The target is a DUF5655 domain-containing protein from Chryseobacterium.

Target sequence: METITQHQKQFQYAEAYISDMLMLKNIFLETQHLKKADHSFGLPFLLAKNDREVIAFASLIVNEKEKISFKIYDKNSMTEAEKRNFSSRAERYCRNNQTPNFQDPEQLKSSISSMISWLNTE

Starting minibinder sequence: MSIEELAELLKKGERKKLRKELKKIVRKNKASFEEVDDLLGEIFKVADKIGGVKVIDTMAFLTNVQFQLYEIVKKQ

Backbone model:
């Protein structure tokens, strides 16, 4: 079975750095058809890379129930199996992280607001 | 201290010194809320260029500093 599904690539997963944010903003704007980042951009925490190219990222959000969740934005480069694998990795990252942005929705809201403000300020 | 020097403190993880310098700047200039946001935004933009600054850990710190600077603005 493994040889038949050779589409499984060794994606490189990396933590998000501030130096990634402009590139992630562009991915978000293009895929969401927006001119400025809004709160659904969230607070990015994990990247999926294929051969050094960022093809997707996971971002912390506060959902409509005021709970912390994450959303995945991708450049339509992943199969459904690859998306599920990335999502599983992102979920594990969130469970293992005890910093305030992963635990306190009000703290996360503040961090997202600052991120959006700073990204949209030239 | 310049924006570039402040961003280097962030990259080096010298958070106590960075907090102290930011408070000094805000007090000396009698900064407004908007000027606090501009200051942090400029540091963020330089951190973007120099790299090596993780989002998750850094955003929690910067947000806490922003709150502290706002408290200074309120008391002026």
């Amino acid at each position: 079975m493994e040889t038949i599904t050779q589409h499984q690539k060794q994606f490189q997963y990396a933590e998000a750095y501030i130096s990634d944010m402009l590139m992630l903003k562009n991915i978000f704007l293009e895929t969401q058809h927006l001119k400025k980042a809004d709160h659904s951009f969230g607070l990015p925490f994990l990247l999926a890379k294929n051969d050094r190219e960022v093809i997707a990222f996971a971002s912390l959000i506060v959902n409509e129930k005021e709970k912390i969740s994450f959303k995945i934005y991708d450049k339509n480069s992943m199969t459904e199996a690859e998306k599920r694998n990335f999502s599983s990795r992102a979920e594990r990252y969130c469970r293992n992280n005890q910093t305030p942005n992963f635990q306190d929705p009000e703290q996360l809201k503040s961090s997202i607001s600052s991120m959006i403000s700073w990204l949209n300020t030239e | 201290m310049s924006i570039e020097e402040l961003a280097e403190l962030l990259k080096k993880g010298e958070r106590k010194k960075l907090r102290k310098e930011l408070k000094k700047i805000v007090r000396k200039n009698k900064a407004s809320f908007e000027e606090v946001d501009d200051l942090l935004g400029e540091i963020f933009k330089v951190a973007d260029k120099i790299g090596g600054v993780k989002v998750i850990d850094t955003m929690a710190f910067l947000t806490n500093v922003q709150f502290q600077l706002y408290e200074i603005v309120k008391k002026q």

All structures and outcomes here are computed predictions, and none rests on a measured affinity.

The replacement M59W, in helix 4 of the binder, ranks lower than the starting design. M59 lies against target L43, S111, S114, M115 and W118, whereas the tryptophan variant cannot be placed reliably. A rigid indole may fit poorly where a flexible methionine can adapt. The starting design remains the reference, the design on which the next variant is built.

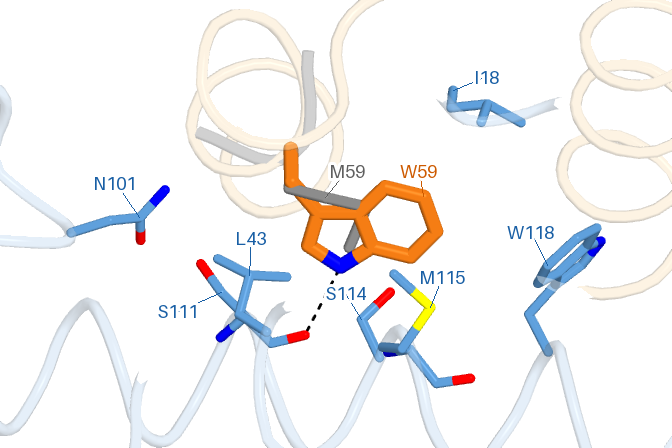
M59W, with the old side chain in gray, the new one in orange and target residues, including L43, S111, M115 and W118, in blue. Throughout, dashed lines are the polar contacts of just the one model drawn; the text counts only contacts that most of the models share.

With L40F, in binder helix 3, computed binding goes up sharply. L40 touches target W118, but the phenylalanine has no consistent partner on the target. Binder F44 also loses target M115 and L119, and binder T58 loses target I18, so the contacts do not explain the gain. This variant becomes the reference.

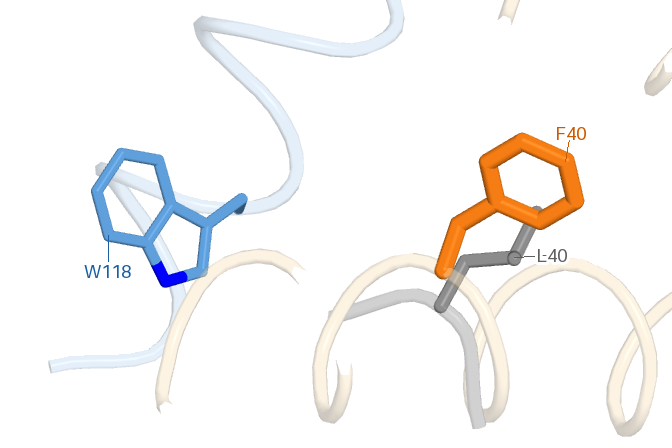
L40F beside target W118.

V55L, in binder helix 4, is predicted to destabilize the complex. V55 makes a backbone hydrogen bond with target A16 and nestles among target Y17, I18, M21, L43 and M115. Leucine keeps most of this but trades I18 for target P44. Its binder neighbours are affected too: K54 loses its packing against target E15, and I56 its backbone hydrogen bond to target N101. The longer side chain may shift this whole stretch. Valine stays.

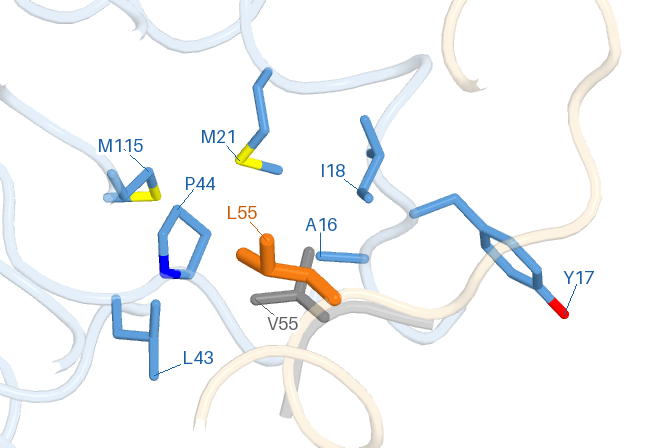
V55L among target A16, Y17, I18, M21, L43, P44 and M115.

The A47K variant, altered in binder helix 3, ranks worse than the reference. Alanine rests against target I18, while lysine finds no lasting contact. Binder I50 now reaches I18, and binder F40 and M59 reach target W118, but the bond from binder I56 to target N101 disappears. A small nonpolar residue probably suits I18 better than a long charged one, and A47 is retained.

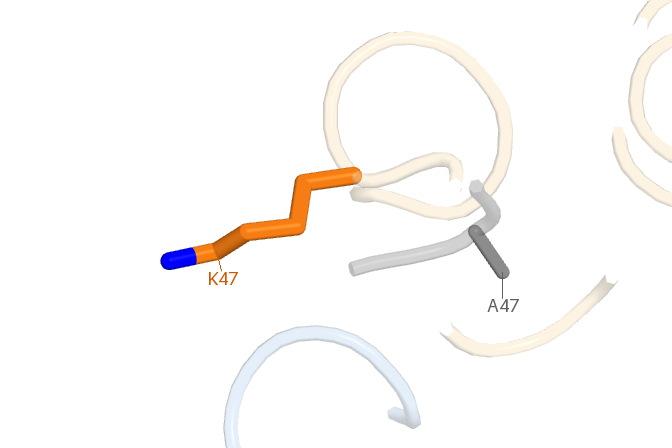
A47K, with the old binder laid onto the new pose and no target residue near enough to draw.

I56P, in binder helix 4, makes the design far less likely to bind, by the model. Isoleucine meets target L43, F45 and F102, and its backbone bonds to target N101. With proline, no dependable binding arrangement emerges. Proline removes the branched hydrophobic side chain and constrains the backbone, and either effect could be responsible. The reference is unchanged.

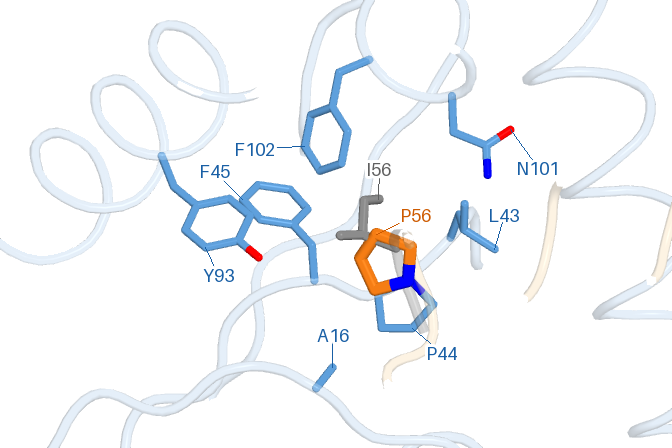
I56P near target L43, F45, N101 and F102.

For F44I, in binder helix 3, computed binding goes down steeply. The phenylalanine spans target I18 and W118, but isoleucine reaches only W118. Binder A47 also loses I18, and binder M59 loses target S111. The long, flat ring seems to link two hydrophobic surfaces in a way the shorter side chain cannot, and it is kept.

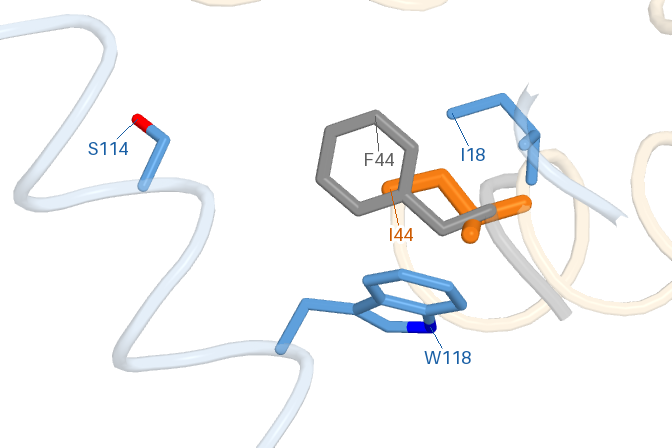
F44I with target I18, S114 and W118.

Together, D48E in binder helix 3 and A60D in helix 4 are predicted to stabilize the complex. D48 only grazes the target, whereas glutamate, one methylene longer, lies against target L22 and W118. At position 60, aspartate keeps the backbone hydrogen bond to target Q107 and adds hydrogen bonds to target T99 and N101, including the N101 backbone. Bonds from binder I56 to N101 and from binder Q66 to target S114 are lost. Either the longer reach or the new polar network could account for the gain, and both replacements enter the reference.

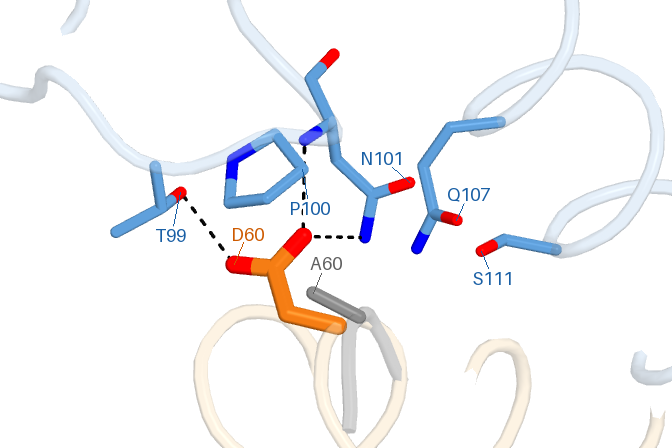
A60D with target T99, P100, N101, Q107 and S111.

A variant combining G52M, in the binder loop between helices 3 and 4, with M59Q ranks far lower. In the reference, G52 only brushes target Y17, while M59 contacts target L43 and S111. The variant's position on the target is uncertain. A polar amide beside L43 may be costly, as may the loss of a flexible loop glycine, but the two cannot be separated. Neither is adopted.

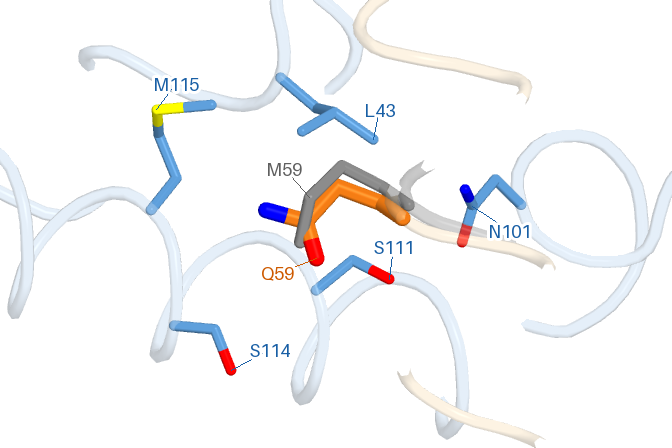
M59Q with target L43, N101, S111, S114 and M115.

F44V is predicted to destabilize the complex greatly. Like isoleucine, valine keeps target W118 but falls short of target I18, and binder A47 again loses I18 as well. The hydrogen bond from binder Q66 to target S114 returns without making up the difference. Hydrophobic character alone appears insufficient here, so F44 stays.

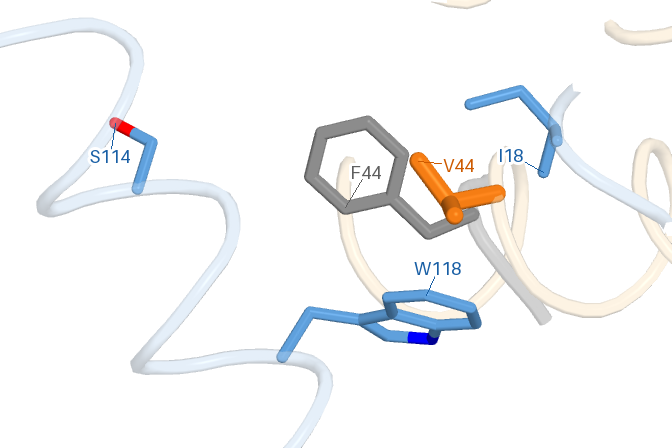
F44V with target I18, S114 and W118.

When E48P and V55S are made together, computed binding falls a long way. Proline gives up the glutamate's contacts with target L22 and W118 and may distort helix 3. Serine preserves the backbone bond to target A16 and adds a hydrogen bond to the backbone of target P44, but leaves target I18, M21 and L43. Binder A47 and V53 also stop packing against I18, although binder T58 gains it. Lost nonpolar contact at either position is a plausible cause, and the pair is dropped.

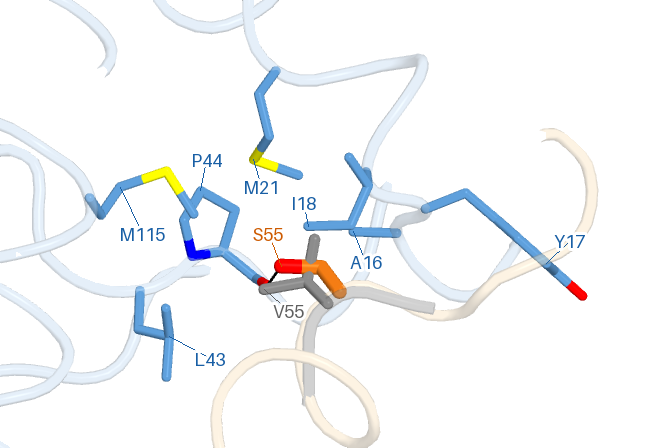
V55S with target residues including A16, I18, M21, L43 and P44.

The F44R variant ranks far worse than the reference. Where phenylalanine sits against target I18 and W118, arginine only skims these two and target S114. It has the length, but its charged end is probably a poor match for this largely nonpolar patch. Phenylalanine is retained.

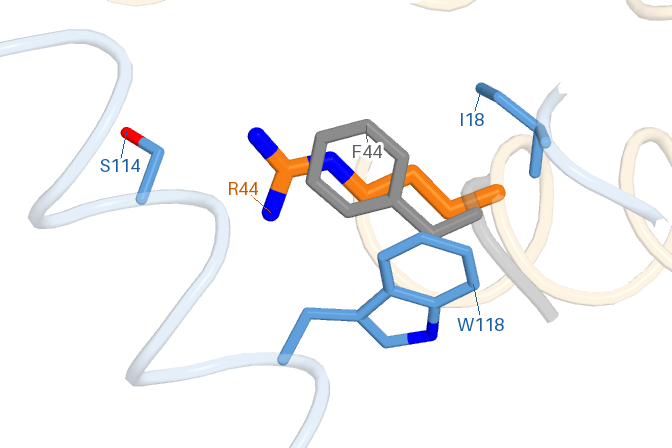
F44R with target I18, S114 and W118.

Pairing E48D with V55I leaves the design much less likely to bind, by the model. The return to aspartate loses target L22 and W118, leaving only faint contact with target I18 and S19. Isoleucine keeps all of the valine's partners and adds target P44. Shorter reach at 48 could explain the result, but so could crowding at 55, where leucine also ranks lower. The reference keeps E48 and V55.

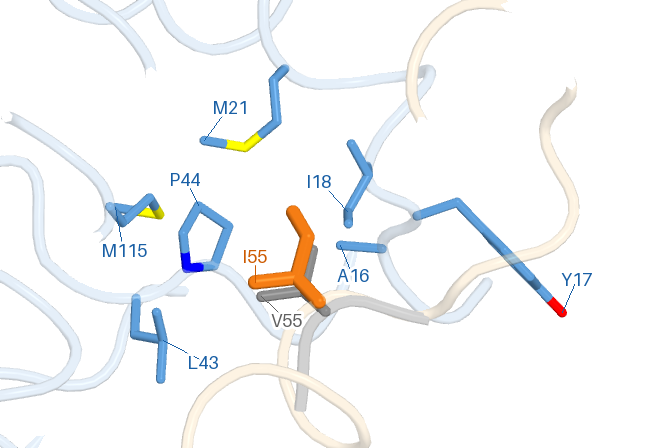
V55I among target A16, Y17, I18, M21, L43, P44 and M115.

E48F on its own ranks much lower. The ring still meets target W118 but loses target L22, and binder A47 comes away from target I18. Position 48 therefore matters in itself, and making it more hydrophobic is not enough. The flexible glutamate may be able to lay its methylenes against the target while keeping its charge in water. It stays in the reference.

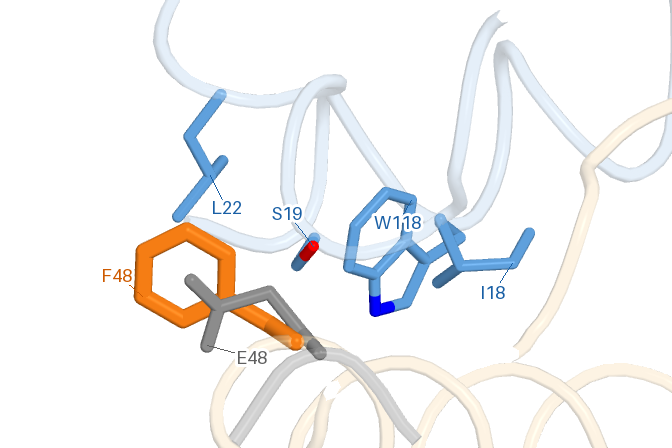
E48F with target I18, S19, L22 and W118.

G52L in the binder loop and F67E in helix 4 together send computed binding sharply down. Leucine, like glycine, hardly reaches target Y17. F67 leans on target S110, a contact that becomes marginal with glutamate, and binder A47 loses target I18. Both variants that replace G52 fare badly, which hints that the loop needs glycine, but each carries a second replacement that could be to blame. The reference stands.

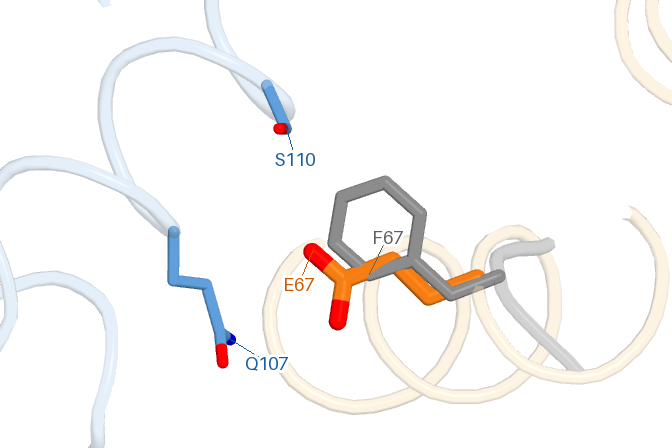
F67E with target Q107 and S110.

The double replacement K54W and I56W, where the binder loop enters helix 4, is predicted to destabilize the complex severely. K54 lies along target Y17 and forms a salt bridge with target E15, while I56 fits against target L43, F45 and F102. No trustworthy placement is found for the variant. The missing positive charge, the bulk of two indoles, or both may be responsible. Neither tryptophan is carried forward.

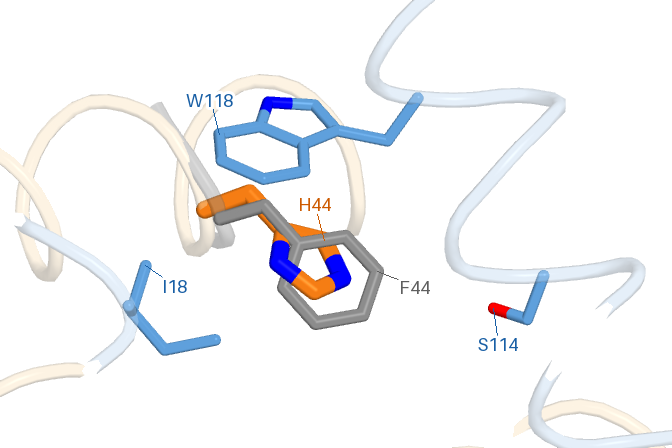
F44H with target I18, S114 and W118.



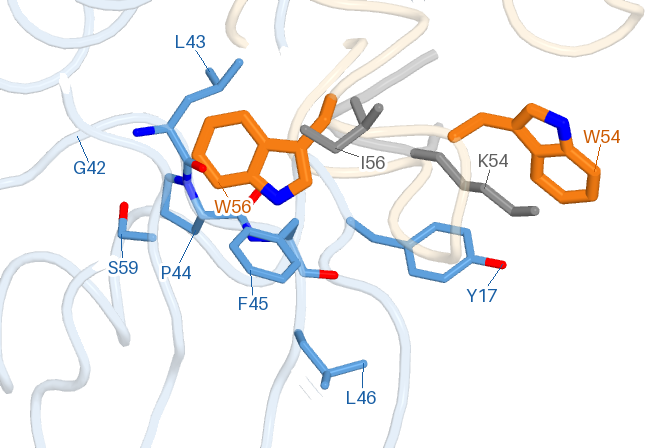
K54W and I56W, with the variant laid onto the earlier design's pose near target Y17, L43, P44 and F45.

With Q66R, in binder helix 4, the design ranks higher. Glutamine makes only glancing contact with target S114, whereas arginine hydrogen-bonds to both the side chain and the backbone of target S110. Its greater length and several hydrogen-bond donors probably suit these oxygen atoms on the target helix. This variant becomes the reference.

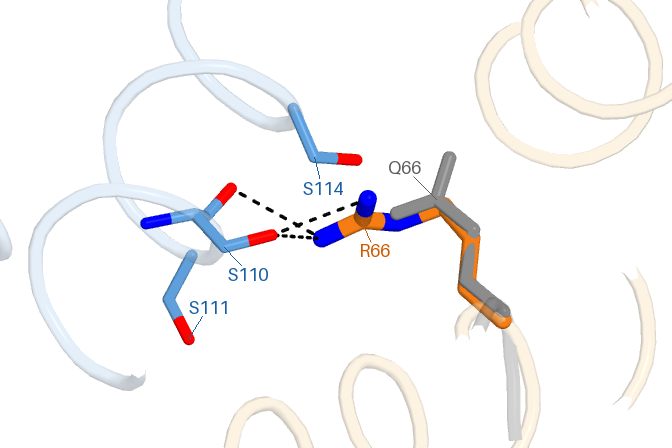
Q66R with target S110, S111 and S114.

F40Q combined with I56N leaves computed binding about level. F40 scarcely reaches target S114, while glutamine settles against target W118. Asparagine at 56 loses target F45, keeps target F102 and adds hydrogen bonds to target Y93 and N97. Binder F44 exchanges S114 for target M21, M115 and L119, and binder E48 loses W118. Gains and losses may cancel, though the separate effects of the replacements are unknown. The reference is kept.

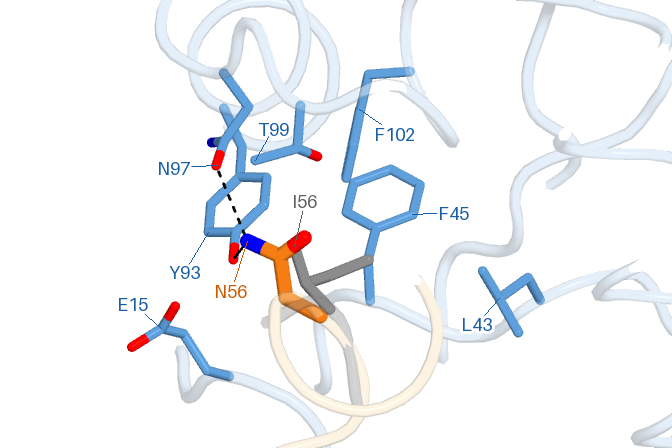
I56N with target residues including F45, Y93, N97 and F102.

The best design overall carries L40F, D48E, A60D and Q66R. It ranks far better than the start, and its interface is predicted with confidence.

Final sequence: MSIEELAELLKKGERKKLRKELKKIVRKNKASFEEVDDLFGEIFKVAEKIGGVKVIDTMDFLTNVRFQLYEIVKKQ

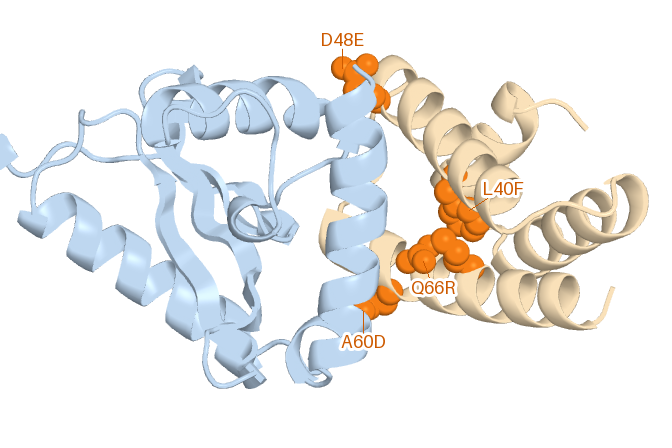
The whole final complex, with the target in pale blue, the binder in pale orange and side chains that differ from the start as orange spheres.

The predictions favor a binder that covers target I18 and W118 with closely fitted side chains. On binder helix 3, that means phenylalanine at 44, a small alanine at 47, and glutamate at 48 reaching target L22 and W118. Isoleucine, valine and arginine at 44 all rank far lower. So does F44H, made on the reference that precedes Q66R: its smaller, more polar ring keeps W118, but both it and binder A47 lose I18. Phenylalanine is strongly favored over leucine at binder position 40, for reasons the contacts do not reveal.

Around the binder loop, the favored designs pair the backbones of V53 and V55 with target I18 and A16, and hold K54 in a salt bridge with target E15. Along binder helix 4 they keep a compact valine at 55, isoleucine at 56, a flexible methionine at 59 and phenylalanine at 67, although asparagine at 56 is tolerated alongside F40Q. Polar side chains serve where they find partners: binder D60 with target T99 and N101, binder T63 with target S111, and binder R66 with target S110.

The predictions disfavor lysine at binder position 47, phenylalanine at 48, added bulk at 55 or 59, and proline at 56. Replacing binder G52, K54 or F67 also looks risky, though that evidence comes only from paired replacements.